Side-chain replacements in a minibinder against a peptidase C51 domain-containing protein

The target is a peptidase C51 domain-containing protein.

Target sequence: MSKLSEKTLQIAITQIGVQEVPKNSNAGADVEKYLKSVGLGKGYSWCMAFVYWCTVEASKQLNTSNTLQKTGGVLAMWNARPLLRVKVPQPGDIMILDYGGGLGHTGIVEKVVGTKIHTIEGNTNDVGSREGYEVCRRVRELSKIKGFIRP

Starting binder sequence: QNRLRFFPEATALFQFFFSNENLSREELFRLFQSFFRVALKALERDRRIRRSFRRRFQGIKRAYEDGELDSPDLRDAFKQLWDLMRAHVQ

Co-folded model of the target and the binder:
């Protein structure tokens, strides 16, 4: 695991519990912080913005370059960084889900247990409750994942 | 771009259906397809934008038909598309 990936994961952990304000708004001070890092305002889906913000903060703290594309688009990131794609996931990797229509979802791999990929994700909710989206831990099935990007 | 009167009213209706977690995967798809068609008509003033959103919906539809989206993923995909449409007209 690279120093950038390790620091990115540490930063993502500090963000667990960040919630939208108000619920389902794609807004709130912390959510807008993530969106701003990719040049977006409130109201946009923010899962990729969260990942990007974490890597920017990590690269700043390590005084190193950020290998990710500046985008809030999950599939845009996947398409922009084919040389960073990996088949076997490890902690610190960026997980990509493809929903079709240029839409998708993403998170940072925390742990791999067999086919279960444990992630820290923004713009989601672990319990299936639609009370609002947050930064939280999820468990994803490997067979449902499009791929991984190693920053 | 600020105003599409349809979206404030449509958002309330969408949230009502979105809160109904008992819909089957097939019922959820059909419901959103009907809702999307109405929402897309409300975007008529810009045909290029309308075509772009239609292409996105068709992509989700293909993933749904191929069995790639279970109910939670399908809900998330629909929420994302709805949020994009809403953000576009605000």
């Amino acid at each position: 695991m690279s120093k950038l990936s390790e620091k990115t994961l540490q930063i993502a952990i500090t963000q667990i519990g960040v919630q939208e304000v108000p619920k389902n708004s794609n807004a709130g001070a912390d959510v807008e912080k993530y969106l701003k890092s990719v040049g977006l305002g409130k109201g946009y889906s923010w899962c990729m913005a969260f990942v990007y913000w974490c890597t920017v903060e990590a690269s700043k703290q390590l005084n190193t370059s950020n290998t990710l594309q500046k985008t809030g688009g999950v599939l845009a990131m996947w398409n922009a960084r084919p040389l960073l794609r990996v088949k076997v996931p490890q902690p610190g990797d960026i997980m990509i889900l493809d929903y079709g229509g240029g839409l998708g979802h993403t998170g940072i791999v925390e742990k791999v247990v067999g086919t279960k990929i444990h992630t820290i994700e923004g713009n989601t909710n672990d319990v299936g409750s639609r009370e609002g989206y947050e930064v939280c831990r999820r468990v994803r099935e490997l067979s449902k994942i499009k791929g991984f990007i190693r920053p | 771009q600020n105003r599409l009167r349809f979206f404030p009213e449509a958002t309330a209706l969408f949230q009502f259906f979105f809160s109904n977690e008992n819909l089957s995967r097939e019922e959820l798809f059909r419901l959103f397809q009907s809702f999307f068609r109405v929402a897309l008509k409300a975007l008529e003033r810009d045909r290029r934008i309308r075509r772009s959103f239609r292409r996105r919906f068709q992509g989700i539809k293909r993933a749904y038909e191929d069995g790639e989206l279970d109910s939670p993923d399908l809900r998330d995909a629909f929420k994302q598309l709805w949020d994009l449409m809403r953000a576009h007209v605000q």

Nothing here is measured in the laboratory: all structures and outcomes are computed predictions.

The first step makes the binder replacements D70H, in a loop, and P72A, in helix 5. Neither original residue has a steady contact with the target. Given this pair, the binder is predicted to bind far worse. It adopts a different pose, in which His70 hydrogen-bonds to target Glu20 and Asn26 and lies against Asn24 and Tyr133. These new contacts apparently do not make up for leaving the original arrangement.

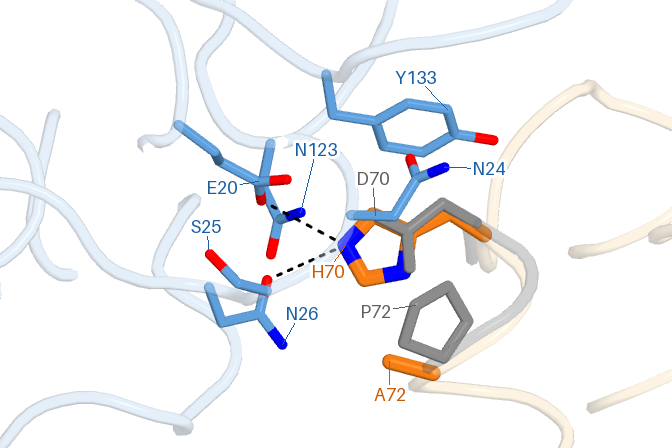
D70H and P72A near target Glu20, Asn24, Asn26 and Tyr133, with the old binder overlaid on the new pose (old side chains gray, new orange, target blue). Here and below, any dashes link polar atoms that lie close in one sampled model; some don't hold up in repeat predictions, and the text doesn't count them.

The next step makes R75I and A77I in helix 5. Binder Arg75 has no steady partner, while Ala77 rests against target Tyr99. With these replacements, predicted binding gets much worse. Ile75 meets target Arg130 and Ile77 stays on Tyr99, but binder Glu21 comes close to target Glu131. Repulsion between these acids, or crowding by the branched Ile77, may be responsible.

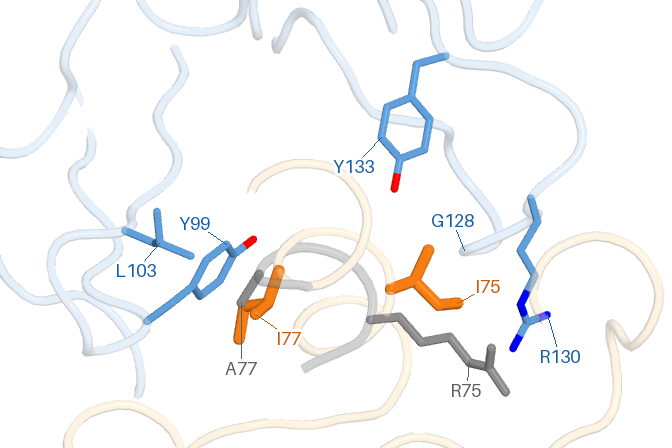
R75I and A77I with target Tyr99, Leu103 and Arg130.

R56N and D73Y follow. Binder Arg56, in helix 4, lies against target Gly101 and hydrogen-bonds to its backbone; Asp73, in helix 5, touches target Tyr99 and forms a salt bridge with Arg140. Introduced into the parent sequence, the pair produces a large predicted loss in binding. The variant cannot be placed reliably on the target, so contacts offer no explanation.

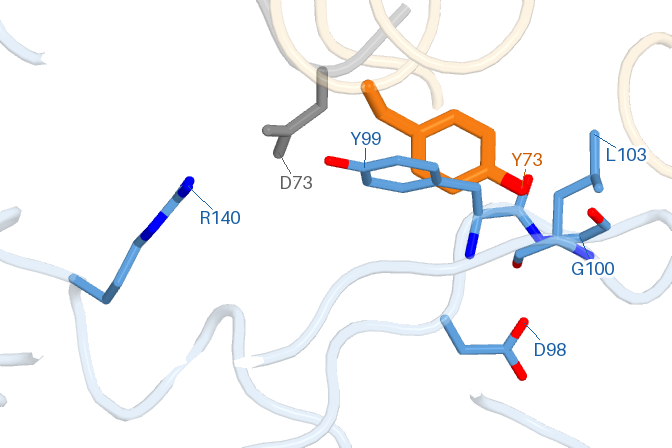
D73Y, overlaid on the earlier pose, near target Tyr99 and Arg140.

Another step combines R56Q, at the contact with target Gly101, with Q80K in helix 5, where Gln80 touches target Tyr99 and hydrogen-bonds to the Gly104 backbone. So altered, the binder is expected to bind about as well as before, and the parent sequence is retained. Gln56 only grazes Gly101, and Lys80 has no steady partner. The pose is different, so this says little about whether the original pose can spare those bonds.

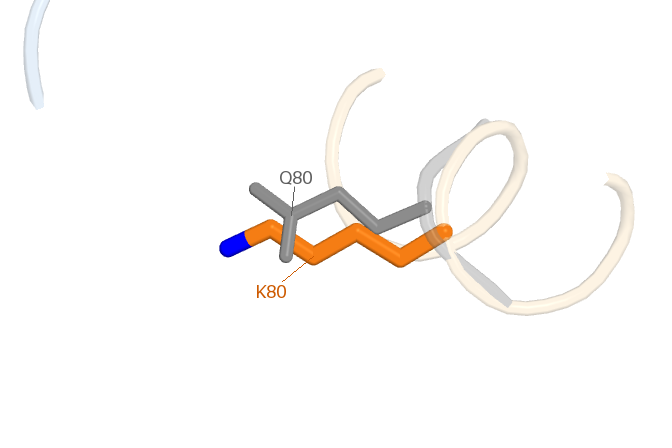
Q80K, with the old binder overlaid on the new pose.

E21P and A63S alter two marginal contacts: binder Glu21, in a loop, brushes target Arg130, and Ala63, in helix 4, brushes target Tyr99. Here predicted binding gets better, and the variant becomes the parent sequence. Ser63 hydrogen-bonds to the Tyr99 backbone, while Pro21 makes no steady contact. The small hydroxyl plausibly adds an anchor without crowding, and proline may stiffen the loop, but their contributions cannot be separated.

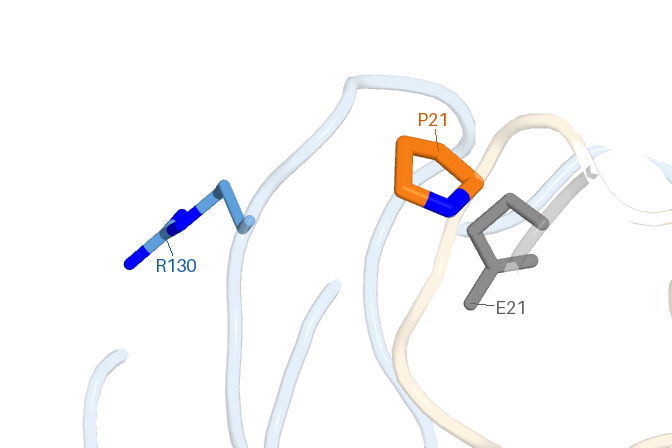
E21P beside target Arg130.

Next come Q80Y and A87E in helix 5, where Gln80 bonds to the backbone of target Gly104 and Ala87 sits against target Tyr44. In the new parent sequence, they produce a large loss in modelled binding. The pose shifts: Tyr80 leans on target Leu103 without the hydrogen bond, Glu87 finds no steady partner, and binder Ala77 leaves target Tyr99. The ring may be too bulky, and a carboxylate probably suits the aromatic Tyr44 surface poorly.

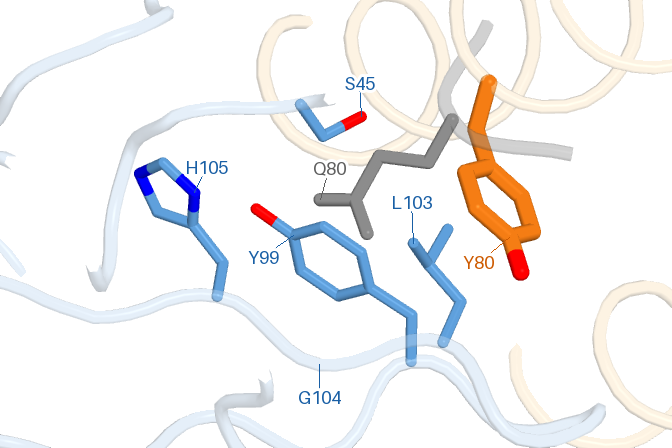
Q80Y with target Tyr99, Leu103 and Gly104.

The following step makes D73M and A87L, replacing the aspartate that contacts target Tyr99 and Arg140 and the alanine on target Tyr44. If the binder carries both, it is predicted to bind better, and both are carried forward. Met73 gives up the salt bridge and lies against target Tyr99 and Lys144, while Leu87 covers target Gly43 as well as Tyr44. In helix 2, binder Phe17 and Phe18 gain contact with target Glu131, and Phe18 also with Asn24. Broader nonpolar packing seems to outweigh the lost charge pair, although neither replacement is tested alone.

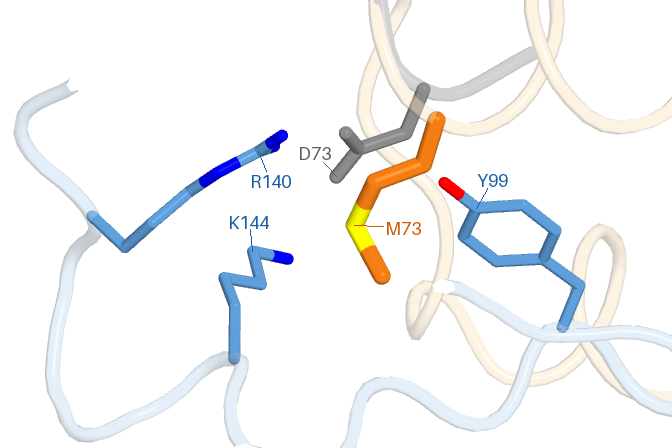
D73M with target Tyr99, Arg140 and Lys144.

P72D and D76H also lie in helix 5. Binder Pro72 now rests on target Gly128, and Asp76 touches and hydrogen-bonds to target Tyr99. For this pair, predicted binding stays about where it was, and neither is kept. Asp72 forms salt bridges with target Arg138 and Arg140; His76 retains the Tyr99 bond and adds target His105, Tyr133 and the Asn123 backbone. Losses elsewhere may cancel these gains, including the hydrogen bond from binder Ser63 and the salt bridge from binder Arg75 to target Glu131.

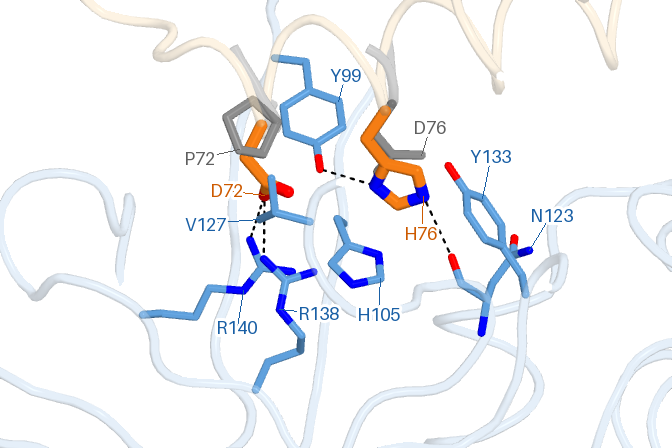
P72D and D76H with target Tyr99, His105, Arg138 and Arg140.

F18A and A77R replace the binder phenylalanine lying on target Asn24 and Glu131 and the alanine facing target Tyr99. Together they produce a large drop in predicted binding. No dependable pose emerges, so it is only a conjecture that removing the ring costs packing or that the long, charged arginine cannot fit beside Tyr99.

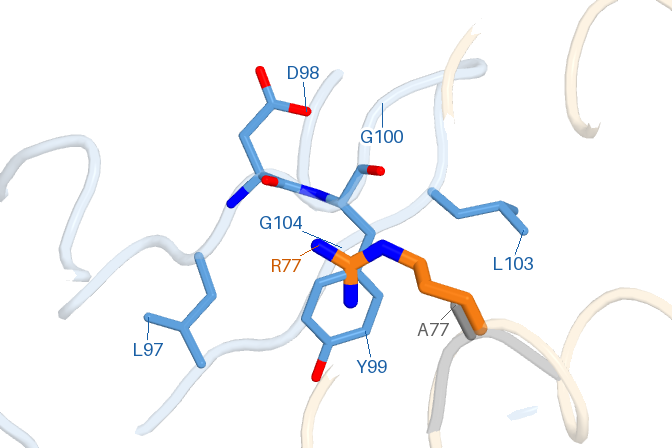
A77R, overlaid on the earlier pose, near target Tyr99 and Leu103.

A further step pairs I60V with D76H. Binder Ile60, in helix 4, lightly touches target Tyr99, Gly100, Gly101 and Leu103, while Asp76 bonds to Tyr99. Given these replacements, the binder is expected to bind much as before, and the parent sequence stands. Val60 keeps the light contacts, and His76 again holds Tyr99 and adds target His105, but binder Arg56 loses Gly101. Histidine appears to be a workable substitute, perhaps because it preserves the hydrogen bond.

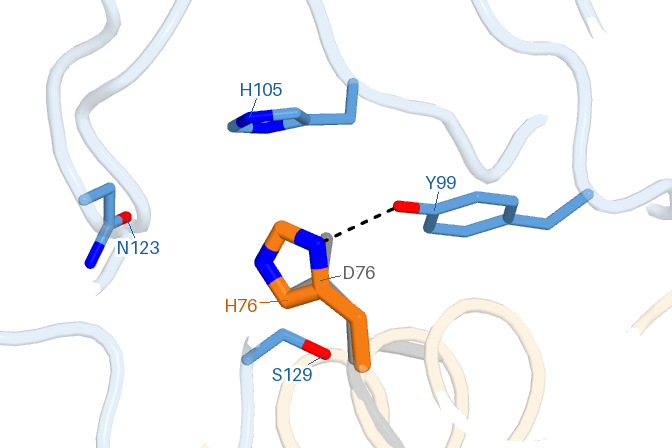
D76H with target Tyr99, His105 and Asn123.

D76E and K79H then change the same aspartate on target Tyr99 and binder Lys79, a turn along helix 5, which lies against target Glu131. In this case computed binding gets far worse. The binder's placement is too uncertain to assign contacts. Glutamate keeps the charge, but its extra methylene could misalign the bond to Tyr99; losing a lysine beside an acid could equally matter.

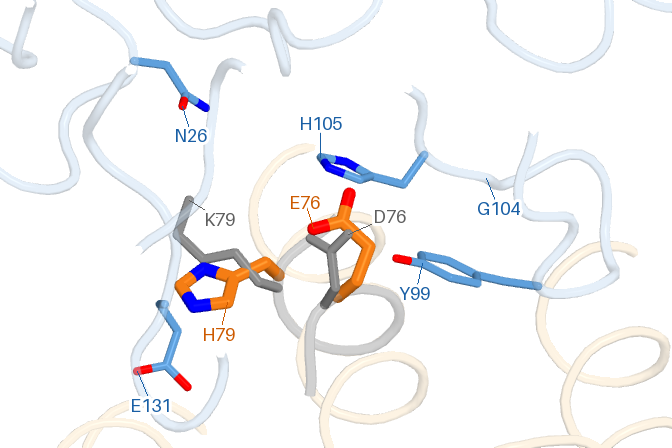
D76E and K79H, overlaid on the earlier pose, near target Tyr99 and Glu131.

The next step makes G59A and L87D. Binder Gly59, in helix 4, skims target Tyr99 through Gly101, and Leu87 covers target Gly43 and Tyr44. Placed in the parent sequence, the pair produces a large predicted loss in binding. Ala59 presses on target Gly100, the bond from binder Ser63 disappears, and Asp87 leaves Tyr44, scarcely reaching Gly43. As with A87E, an acid seems ill suited here, though the added methyl at position 59 may also displace helix 4.

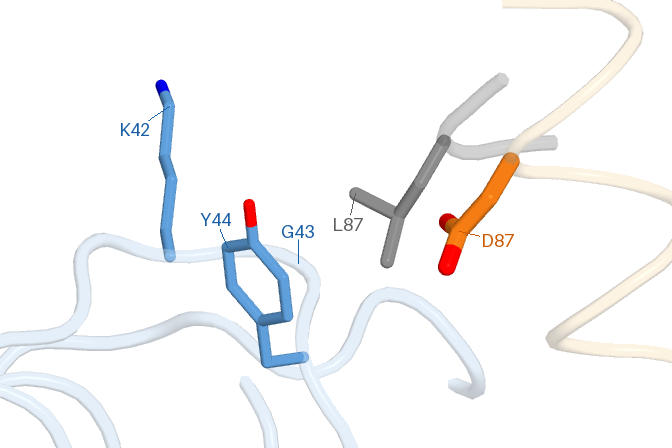
L87D with target Lys42, Gly43 and Tyr44.

A77I is then combined with D83W in helix 5. Binder Ala77 faces target Tyr99, and Asp83 hydrogen-bonds to target Asn26. With both replacements, the binder is predicted to bind worse. Ile77 remains on Tyr99, while Trp83 spreads over target Ser25, Asn26 and Gly43 without the hydrogen bond, and binder Leu87 loses Gly43. The indole may be a poor exchange for a polar contact, or isoleucine may again be too large.

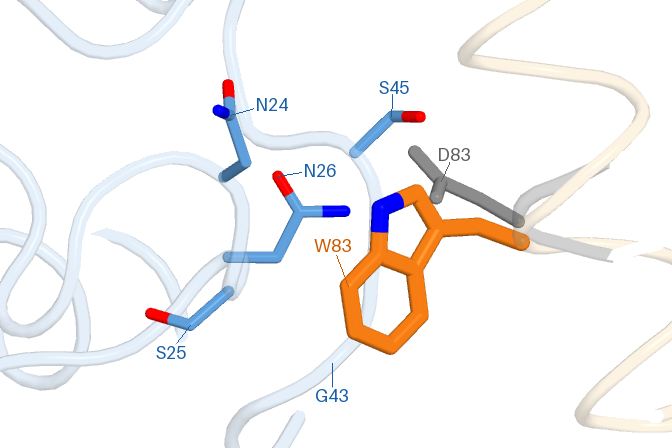
D83W with target Ser25, Asn26 and Gly43.

R55S and R56H change adjacent arginines in helix 4. Binder Arg55 only grazes target Gly101, whereas Arg56 lies against it and bonds to its backbone. With this pair, modelled binding gets worse. His56 keeps the bond but rests on target Leu103, and Ser55 remains marginal. Binder Phe17 and Phe18 leave target Glu131 as Phe14 and Phe18 meet target Tyr133. This rearrangement may contribute, since the local contacts do not clearly explain the loss.

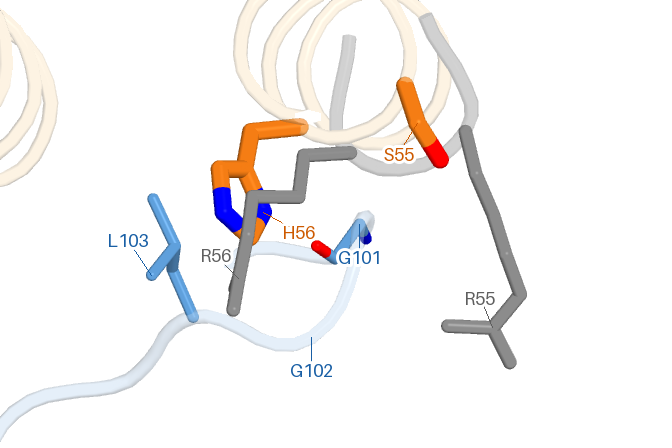
R55S and R56H with target Gly101, Gly102 and Leu103.

Q80I and L84V, in helix 5, replace the glutamine bonded to target Gly104 and a leucine just touching target Leu103. Introduced into the parent sequence, they produce a large loss in predicted binding. The pose changes, with Ile80 against Leu103 and Val84 out of steady contact. Isoleucine cannot supply the side-chain hydrogen bond, and two beta-branched residues may also weaken the helix.

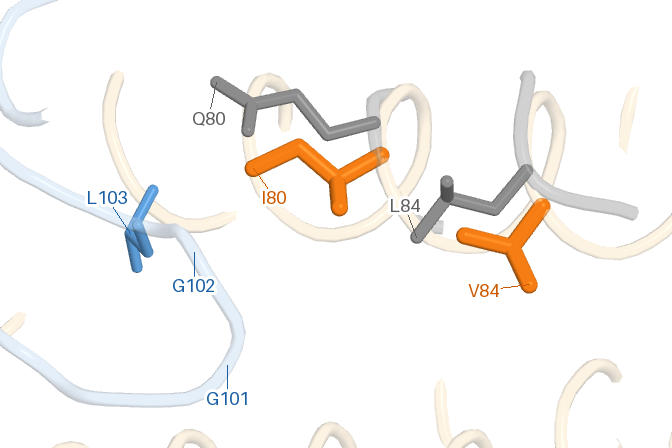
Q80I and L84V near target Gly101 and Leu103, with the old binder overlaid on the new pose.

The best design overall carries E21P, A63S, D73M and A87L. It is predicted to bind better than the starting binder, and its interface is modelled with confidence.

Final binder sequence: QNRLRFFPEATALFQFFFSNPNLSREELFRLFQSFFRVALKALERDRRIRRSFRRRFQGIKRSYEDGELDSPMLRDAFKQLWDLMRLHVQ

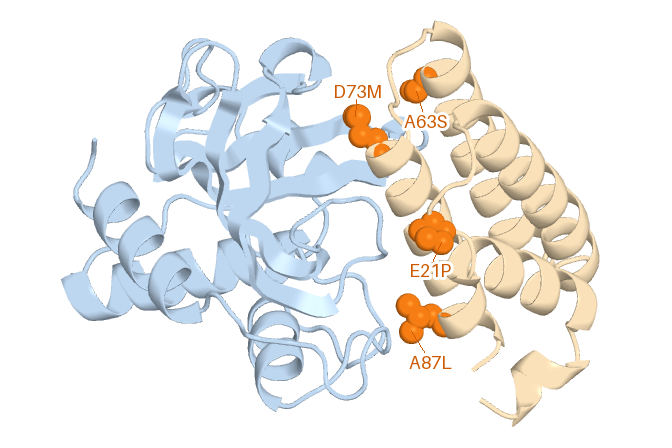
The final complex, with the target pale blue, the binder pale orange and the side chains of E21P, A63S, D73M and A87L as orange spheres.

The predictions favor a binder that surrounds target Tyr99, here with Leu69, Met73, Asp76 and Ala77, and hydrogen-bonds to the nearby backbone: binder Ser63 to Tyr99, Arg56 to Gly101 and Gln80 to Gly104. They favor a small hydroxyl at binder position 63, a flexible nonpolar chain at 73, aspartate or histidine at 76 and a small residue at 77. Farther along helix 5, they favor aspartate at 83 for target Asn26 and leucine at 87 for target Gly43 and Tyr44. Binder Phe17, Phe18, Arg75 and Lys79 supply aromatic and basic side chains around target Glu131.

The predictions disfavor acids at binder position 87, bulk at 77 or 83, and tyrosine or isoleucine at 80, although every replacement is tested with a partner and each preference is therefore an inference. New contacts alone do not ensure better predicted binding, particularly when they displace existing ones or change the pose.